The target was a UpxY family transcription antiterminator from Flavobacteriaceae.

Target sequence: MNWYVIYTKPRWEKRVATELEETNIESYCPVITEVRQWSDRKKKVVTPLFKSYVFVRLTEKSRQDVFKAPGVIQFLYWLGKPAIVKDKEIETIKSWLNNDEIEIFSTDHLSPGDK

Starting binder: MSFEEFKEKYKEIVEEFLEIREIDDLKEFIKKLEELIKRAEKLLEEIIREASKEEDKKERRKFIKLVRKVQLMIKVFRLIYKPAVAEEKQKESQ

The two are predicted to dock like this:
Amino acid sequence: MNWYVIYTKPRWEKRVATELEETNIESYCPVITEVRQWSDRKKKVVTPLFKSYVFVRLTEKSRQDVFKAPGVIQFLYWLGKPAIVKDKEIETIKSWLNNDEIEIFSTDHLSPGDK
Amino acid sequence: MSFEEFKEKYKEIVEEFLEIREIDDLKEFIKKLEELIKRAEKLLEEIIREASKEEDKKERRKFIKLVRKVQLMIKVFRLIYKPAVAEEKQKESQ
Repeated sequence: MNWYVIYTKPRWEKRVATELEETNIESYCPVITEVRQWSDRKKKVVTPLFKSYVFVRLTEKSRQDVFKAPGVIQFLYWLGKPAIVKDKEIETIKSWLNNDEIEIFSTDHLSPGDK
Repeated sequence: MSFEEFKEKYKEIVEEFLEIREIDDLKEFIKKLEELIKRAEKLLEEIIREASKEEDKKERRKFIKLVRKVQLMIKVFRLIYKPAVAEEKQKESQ
């Protein structure tokens, strides 16, 4: 199994990740939660870290299964081959966005079924 | 520089990254990201320097946690930067 990158419709990143998880395809859509000033109050804004990209964990044989989710456009390619992301690189992103010990930004990653 | 000022500078870098990723022109994106990485590396050096001067263990721990956060951020920026540069060079070779 490898981590691949899929390109999605703009602003569909979280929706696609949720749909894939519901079909038992492990996915990851990293997000940053910003606190922005809105008039007299603060507002939380959740923004995908990578515009239009979702990470998916698949075998070579199962790659076509992602197209069952609406909003998936294509796999990202590097130098003519499907882009593959190392497990360690995914963990680096998760480690950066895990913010429980320093509250500079409220960073969050949600999978379907997470509470 | 105070811990709170460092936190604000870190926040500014993250906010700028979120703006930069909206750039459609690959060359402009690469240039802006490279500049942002250099800013983040300078910030990291400054935080480490101030952490080494801090004698109170609780305050020093706060600086060290911020160092870790900035280090991880820089690693993620580089994960994006390297493939973008490779893609841009491939386009020039065609």

All structures and changes in binding described here were computed, and none was measured.

The first mutant, Gln90Met in the binder's third helix, left predicted binding about the same. Glutamine had rested against the target's Leu79, and methionine did likewise, so a greasier side chain seemed to add little. The starting binder remained the working design.

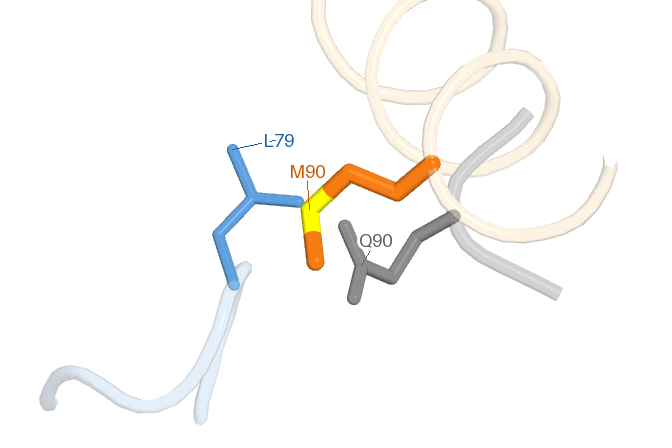
Gln90Met beside the target's Leu79, with the old side chain in gray, the new one in orange and target residues in blue. Dashes in these pictures mark polar contacts in a single prediction; the text follows the consensus of the predictions, so the two can differ.

Tyr10Asn, in the first helix, was predicted to bind more weakly and was dropped. Tyrosine had hydrogen-bonded to the target's Trp96 and leaned on its Ile104, whereas the shorter asparagine only grazed the target's Glu101. The binder shifted, and its Lys69 lost a hydrogen bond to the Trp96 backbone. Polarity alone probably could not replace tyrosine's reach and ring surface.

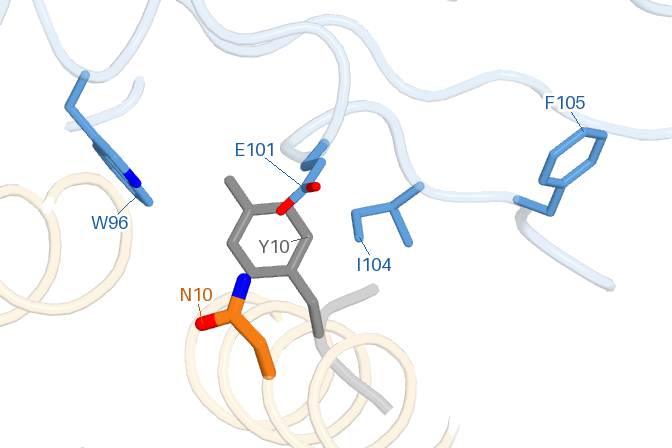
Tyr10Asn with the target's Trp96, Glu101, Ile104 and Phe105.

Arg21Leu, also in the first helix, was predicted to improve binding. Arginine had hydrogen-bonded to the backbone of the target's Pro48; leucine instead nestled against the target's Thr47 and Leu49. The binder's Phe17 gained contact with the target's Ile32 and Trp96, and the binder's Glu22 switched its salt bridge from the target's Lys51 to Arg36. Burying nonpolar surface here was plausibly worth more than a hydrogen bond that had to compete with water. This mutant became the working design.

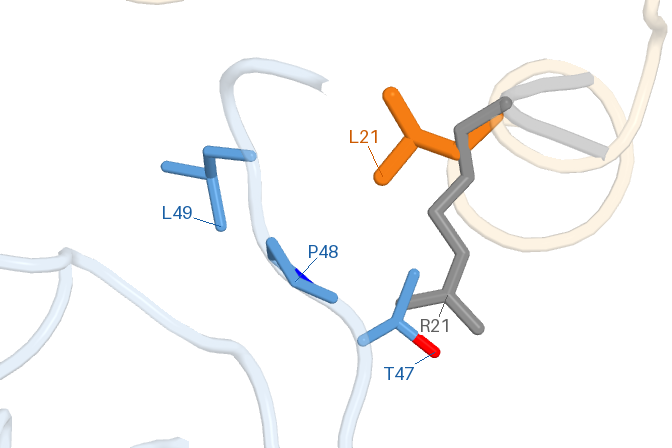
Arg21Leu with the target's Thr47, Pro48 and Leu49, the old binder laid onto the new pose.

With Ile23Ser, in a binder loop, predicted binding was essentially unchanged. Both residues hydrogen-bonded to the target's Lys51 through their own backbone, which likely explained why the side chain mattered so little. The working design kept isoleucine.

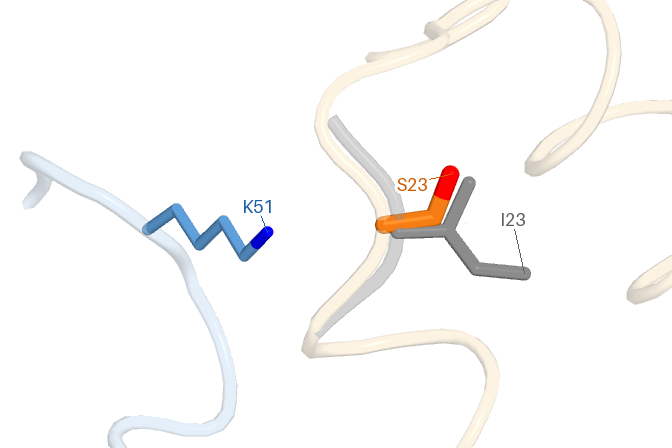
Ile23Ser next to the target's Lys51.

Leu72Arg, in the third helix, was predicted to bind more tightly. Leucine had lain against the target's Ser95 and Trp96, and arginine preserved those contacts while adding a salt bridge to the target's Asp100. Arginine suits such a spot because its hydrocarbon stem can cover a nonpolar surface while its charged tip reaches an acid. Elsewhere, the binder's Phe77 met the target's Trp96, although the binder's Lys65 lost its salt bridge to the target's Glu101. The swap joined Leu21 in the working design.

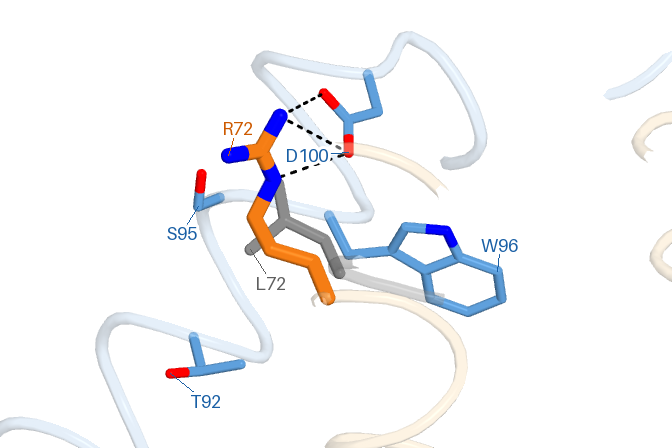
Leu72Arg with the target's Thr92, Ser95, Trp96 and Asp100.

Lys69Tyr, one turn earlier in that helix, ranked lower and was set aside. Lysine had sat against the target's Asp100. Tyrosine instead touched the target's Glu101 and Ile102 and hydrogen-bonded to Glu101, but the binder's Val14, Glu15 and Leu18 lost contacts with the target's Ile102 and Phe105. The ring may have gained its own contacts at the first helix's expense, while also removing a positive charge near acidic residues.

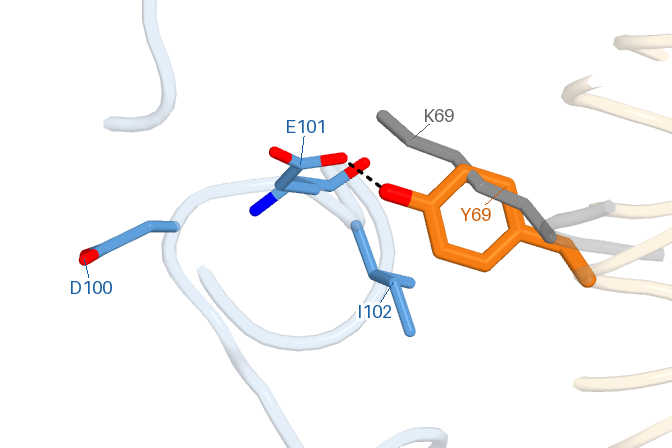
Lys69Tyr with the target's Asp100, Glu101 and Ile102.

For Met73Phe, in the third helix, predicted binding was much weaker, so methionine stayed. Both side chains touched the target's Trp96, but in the mutant the binder's Tyr10 and Val14 left the target's Ile102, and the binder's Phe17 left the target's Ile32. A rigid ring may have fitted poorly where flexible methionine could mold itself around the tryptophan.

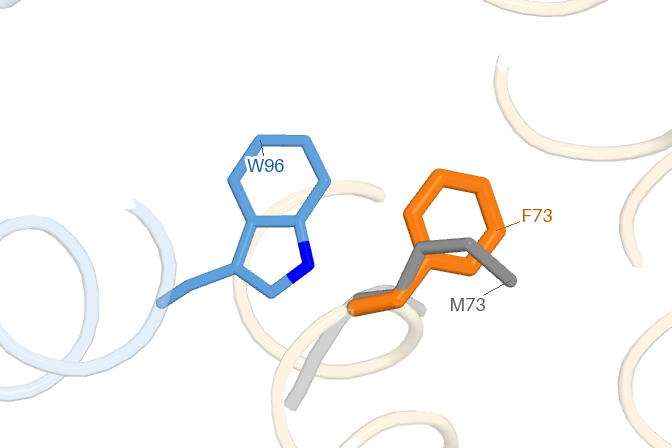
Met73Phe against the target's Trp96.

Ile80Asn, further along the third helix, was predicted to impair binding severely and was discarded. Isoleucine had covered the target's Leu49 and Phe50. Asparagine still touched Phe50 and hydrogen-bonded to the Leu49 backbone, while first-helix contacts with the target's Ile32 and Ile102 disappeared. The new bond probably could not repay the cost of putting an amide, which must shed water, against a hydrophobic patch.

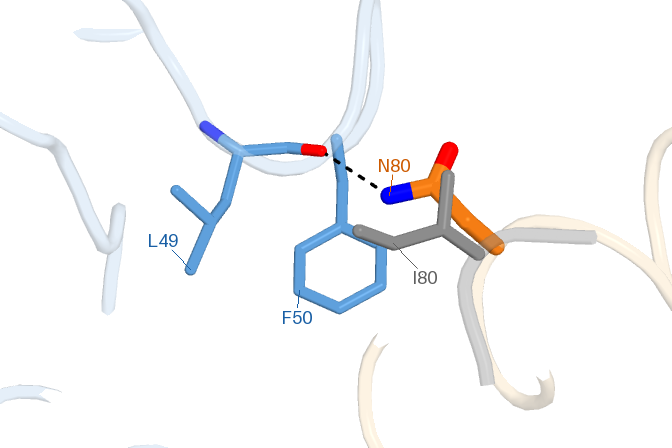
Ile80Asn with the target's Leu49 and Phe50.

Gln90Met, now made in the design carrying Leu21 and Arg72, was predicted to bind worse and was not kept. In this background neither glutamine nor methionine held a lasting contact with the target. The binder's Tyr10 and Val14 lost touch with the target's Ile102, but nothing at the swapped position explained why. A swap that had been neutral in one background was thus not neutral in another.

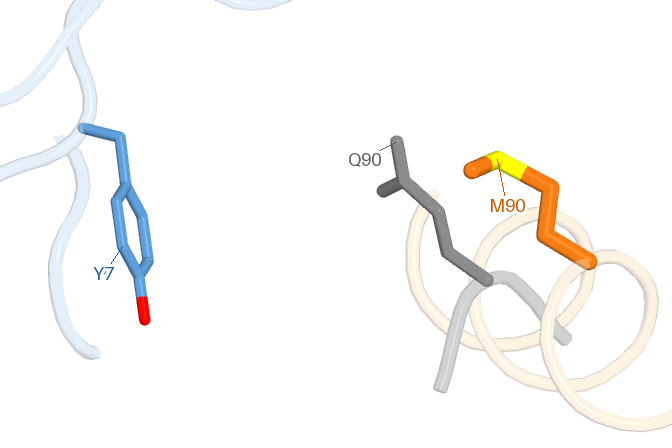
Gln90Met with the target's Tyr7.

Ala84Ser, in the third helix, also ranked below the working design and was dropped. Neither residue engaged the target consistently, and contacts elsewhere were both gained and lost, leaving the cause unclear. Serine's lower preference for helices was one possibility.

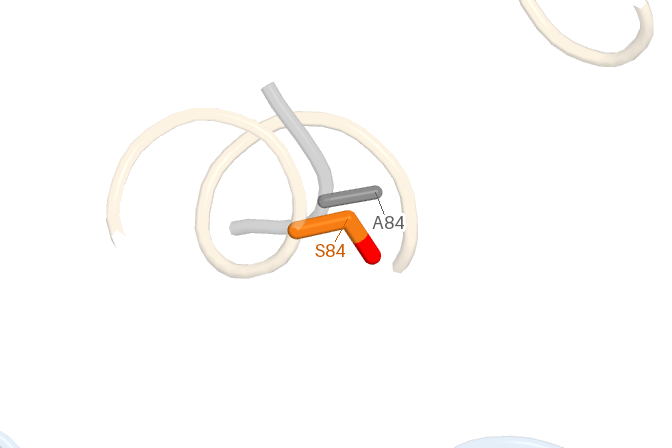
Ala84Ser, with no target residue near enough to be drawn.

Predicted binding was weaker with Gln90Tyr, so glutamine remained. Like the residue it replaced, tyrosine found no stable partner on the target, and the binder's Tyr10 and Val14 again came away from the target's Ile102. As with methionine, the extra nonpolar surface bought nothing, and the local contacts did not account for the decline.

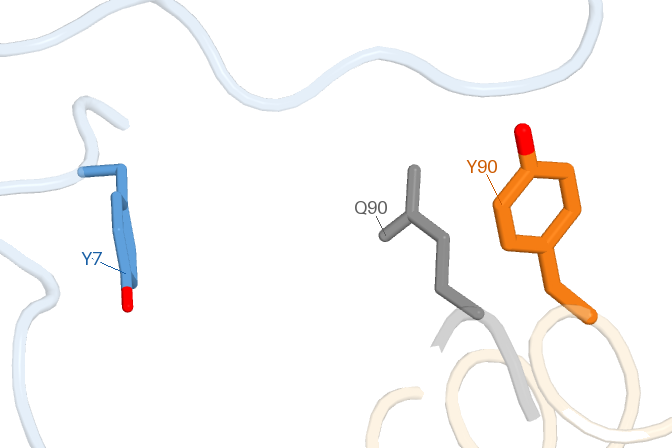
Gln90Tyr with the target's Tyr7.

Lys69Trp was predicted to bind more weakly and was passed over. Tryptophan traded lysine's contact with the target's Asp100 for contacts with its Trp96, Asn99 and Ile102. Meanwhile the binder's Val14 moved from the target's Ile102 to Ile104, and the binder's Glu15 lost the target's Phe105. Together with the tyrosine mutant, this suggested that a slender, positive side chain suited this acidic stretch better than an aromatic one.

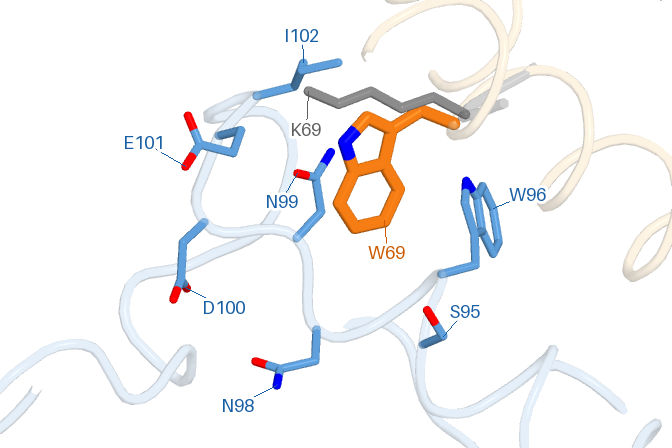
Lys69Trp beside the target's stretch from Ser95 to Ile102, including Trp96 and Asp100.

Pro83Gly, in the third helix, ranked far lower and was discarded. Proline had only brushed the target's Tyr53 and Trp78, yet with glycine the binder could not be placed reliably on the target, so its contacts could not be interpreted. Glycine's flexibility and lack of a side chain might have loosened this part of the helix.

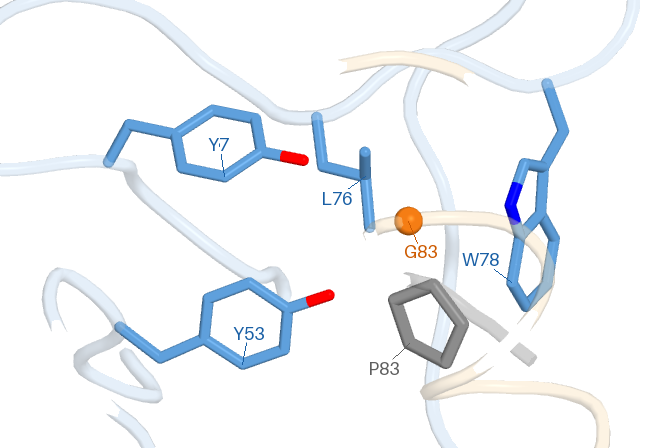
Pro83Gly with the target's Tyr7, Tyr53, Leu76 and Trp78.

Pro83Leu made no clear difference to predicted binding, and the working design retained proline. Leucine reached much further, touching the target's Val5, Phe50, Tyr53, Phe55 and Leu76, and its backbone hydrogen-bonded to Tyr53. However, the binder shifted, and its Tyr10 and Val14 lost contacts with the target's Ile102, Val14 also leaving Phe105. Gains at one end of the interface may have canceled losses at the other. Proline itself was evidently dispensable, although some side chain seemed to be needed.

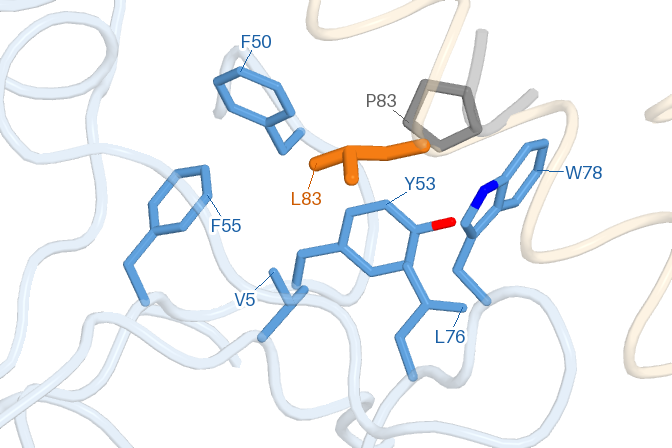
Pro83Leu among the target's Val5, Phe50, Tyr53, Phe55, Leu76 and Trp78.

Ala86Lys, a turn further on, was predicted to bind much worse and was not adopted. Both residues touched the target's Trp78, but lysine gained no salt bridge, and first-helix contacts with the target's Ile102 and Phe105 fell away. A long, charged side chain may have been hard to accommodate where a methyl group had sufficed.

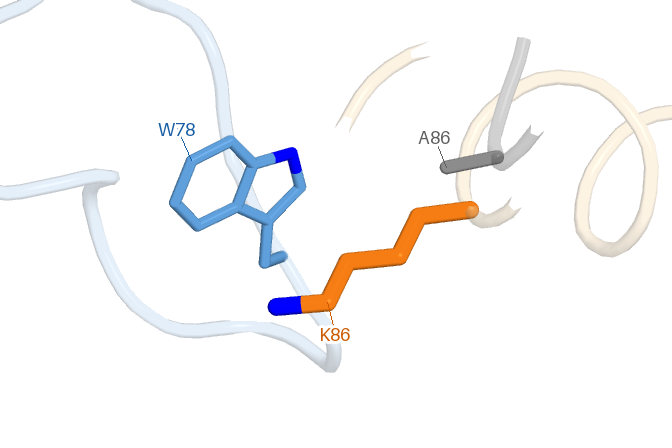
Ala86Lys against the target's Trp78.

Phe17Ser, in the first helix, weakened predicted binding sharply and was left out. Phenylalanine had spanned the target's Ile32, Leu49 and Trp96, whereas serine made only glancing contact with Ile32. The binder's Tyr10, Val14 and Leu18 lost contacts too. Removing the ring probably left a hollow in the hydrophobic center of the interface.

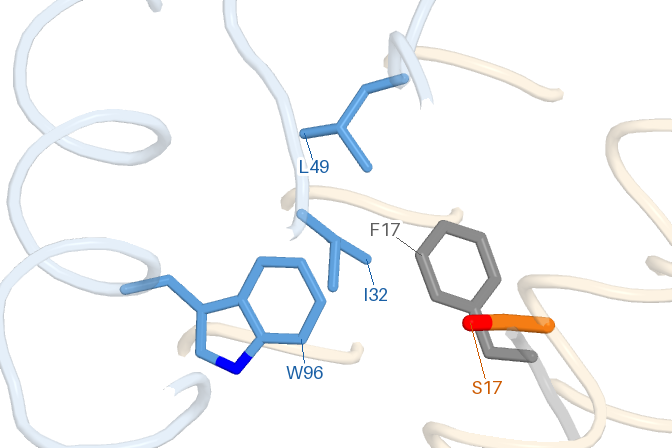
Phe17Ser with the target's Ile32, Leu49 and Trp96.

The best design overall carried Arg21Leu and Leu72Arg. It ranked far higher than the starting binder, and its interface was predicted with confidence.

Final binder: MSFEEFKEKYKEIVEEFLEILEIDDLKEFIKKLEELIKRAEKLLEEIIREASKEEDKKERRKFIKLVRKVQRMIKVFRLIYKPAVAEEKQKESQ

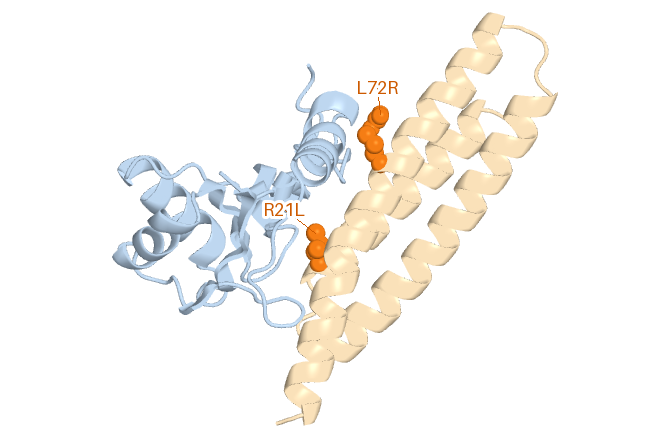
The final complex, with the target in pale blue, the binder in pale orange and the side chains that differ from the start as orange spheres.

For this target, the predictions favored a hydrophobic center presented by the binder's first and third helices. That meant a large nonpolar residue such as Phe17 across the target's Ile32, Leu49 and Trp96, flexible Met73 against Trp96, and aliphatic Leu21 and Ile80 over the target's Thr47, Leu49 and Phe50. The binder's Val76 and Leu79 extended this surface toward the target's Ile93, though neither was varied. At the rim, the predictions favored tyrosine at binder position 10 to reach the target's Trp96, arginine at 72 and lysine at 69 near the target's Asp100, and small alanine at 86 against the target's Trp78.

They disfavored small polar replacements at binder positions 10, 17 and 80, aromatic rings at 69 and 73, serine at 84, glycine at 83 and lysine at 86. Serine at 23 and larger side chains at 90 brought no predicted benefit. New local contacts were not enough in themselves, and the favored design kept the first helix seated against the target's Ile32, Ile102 and Phe105.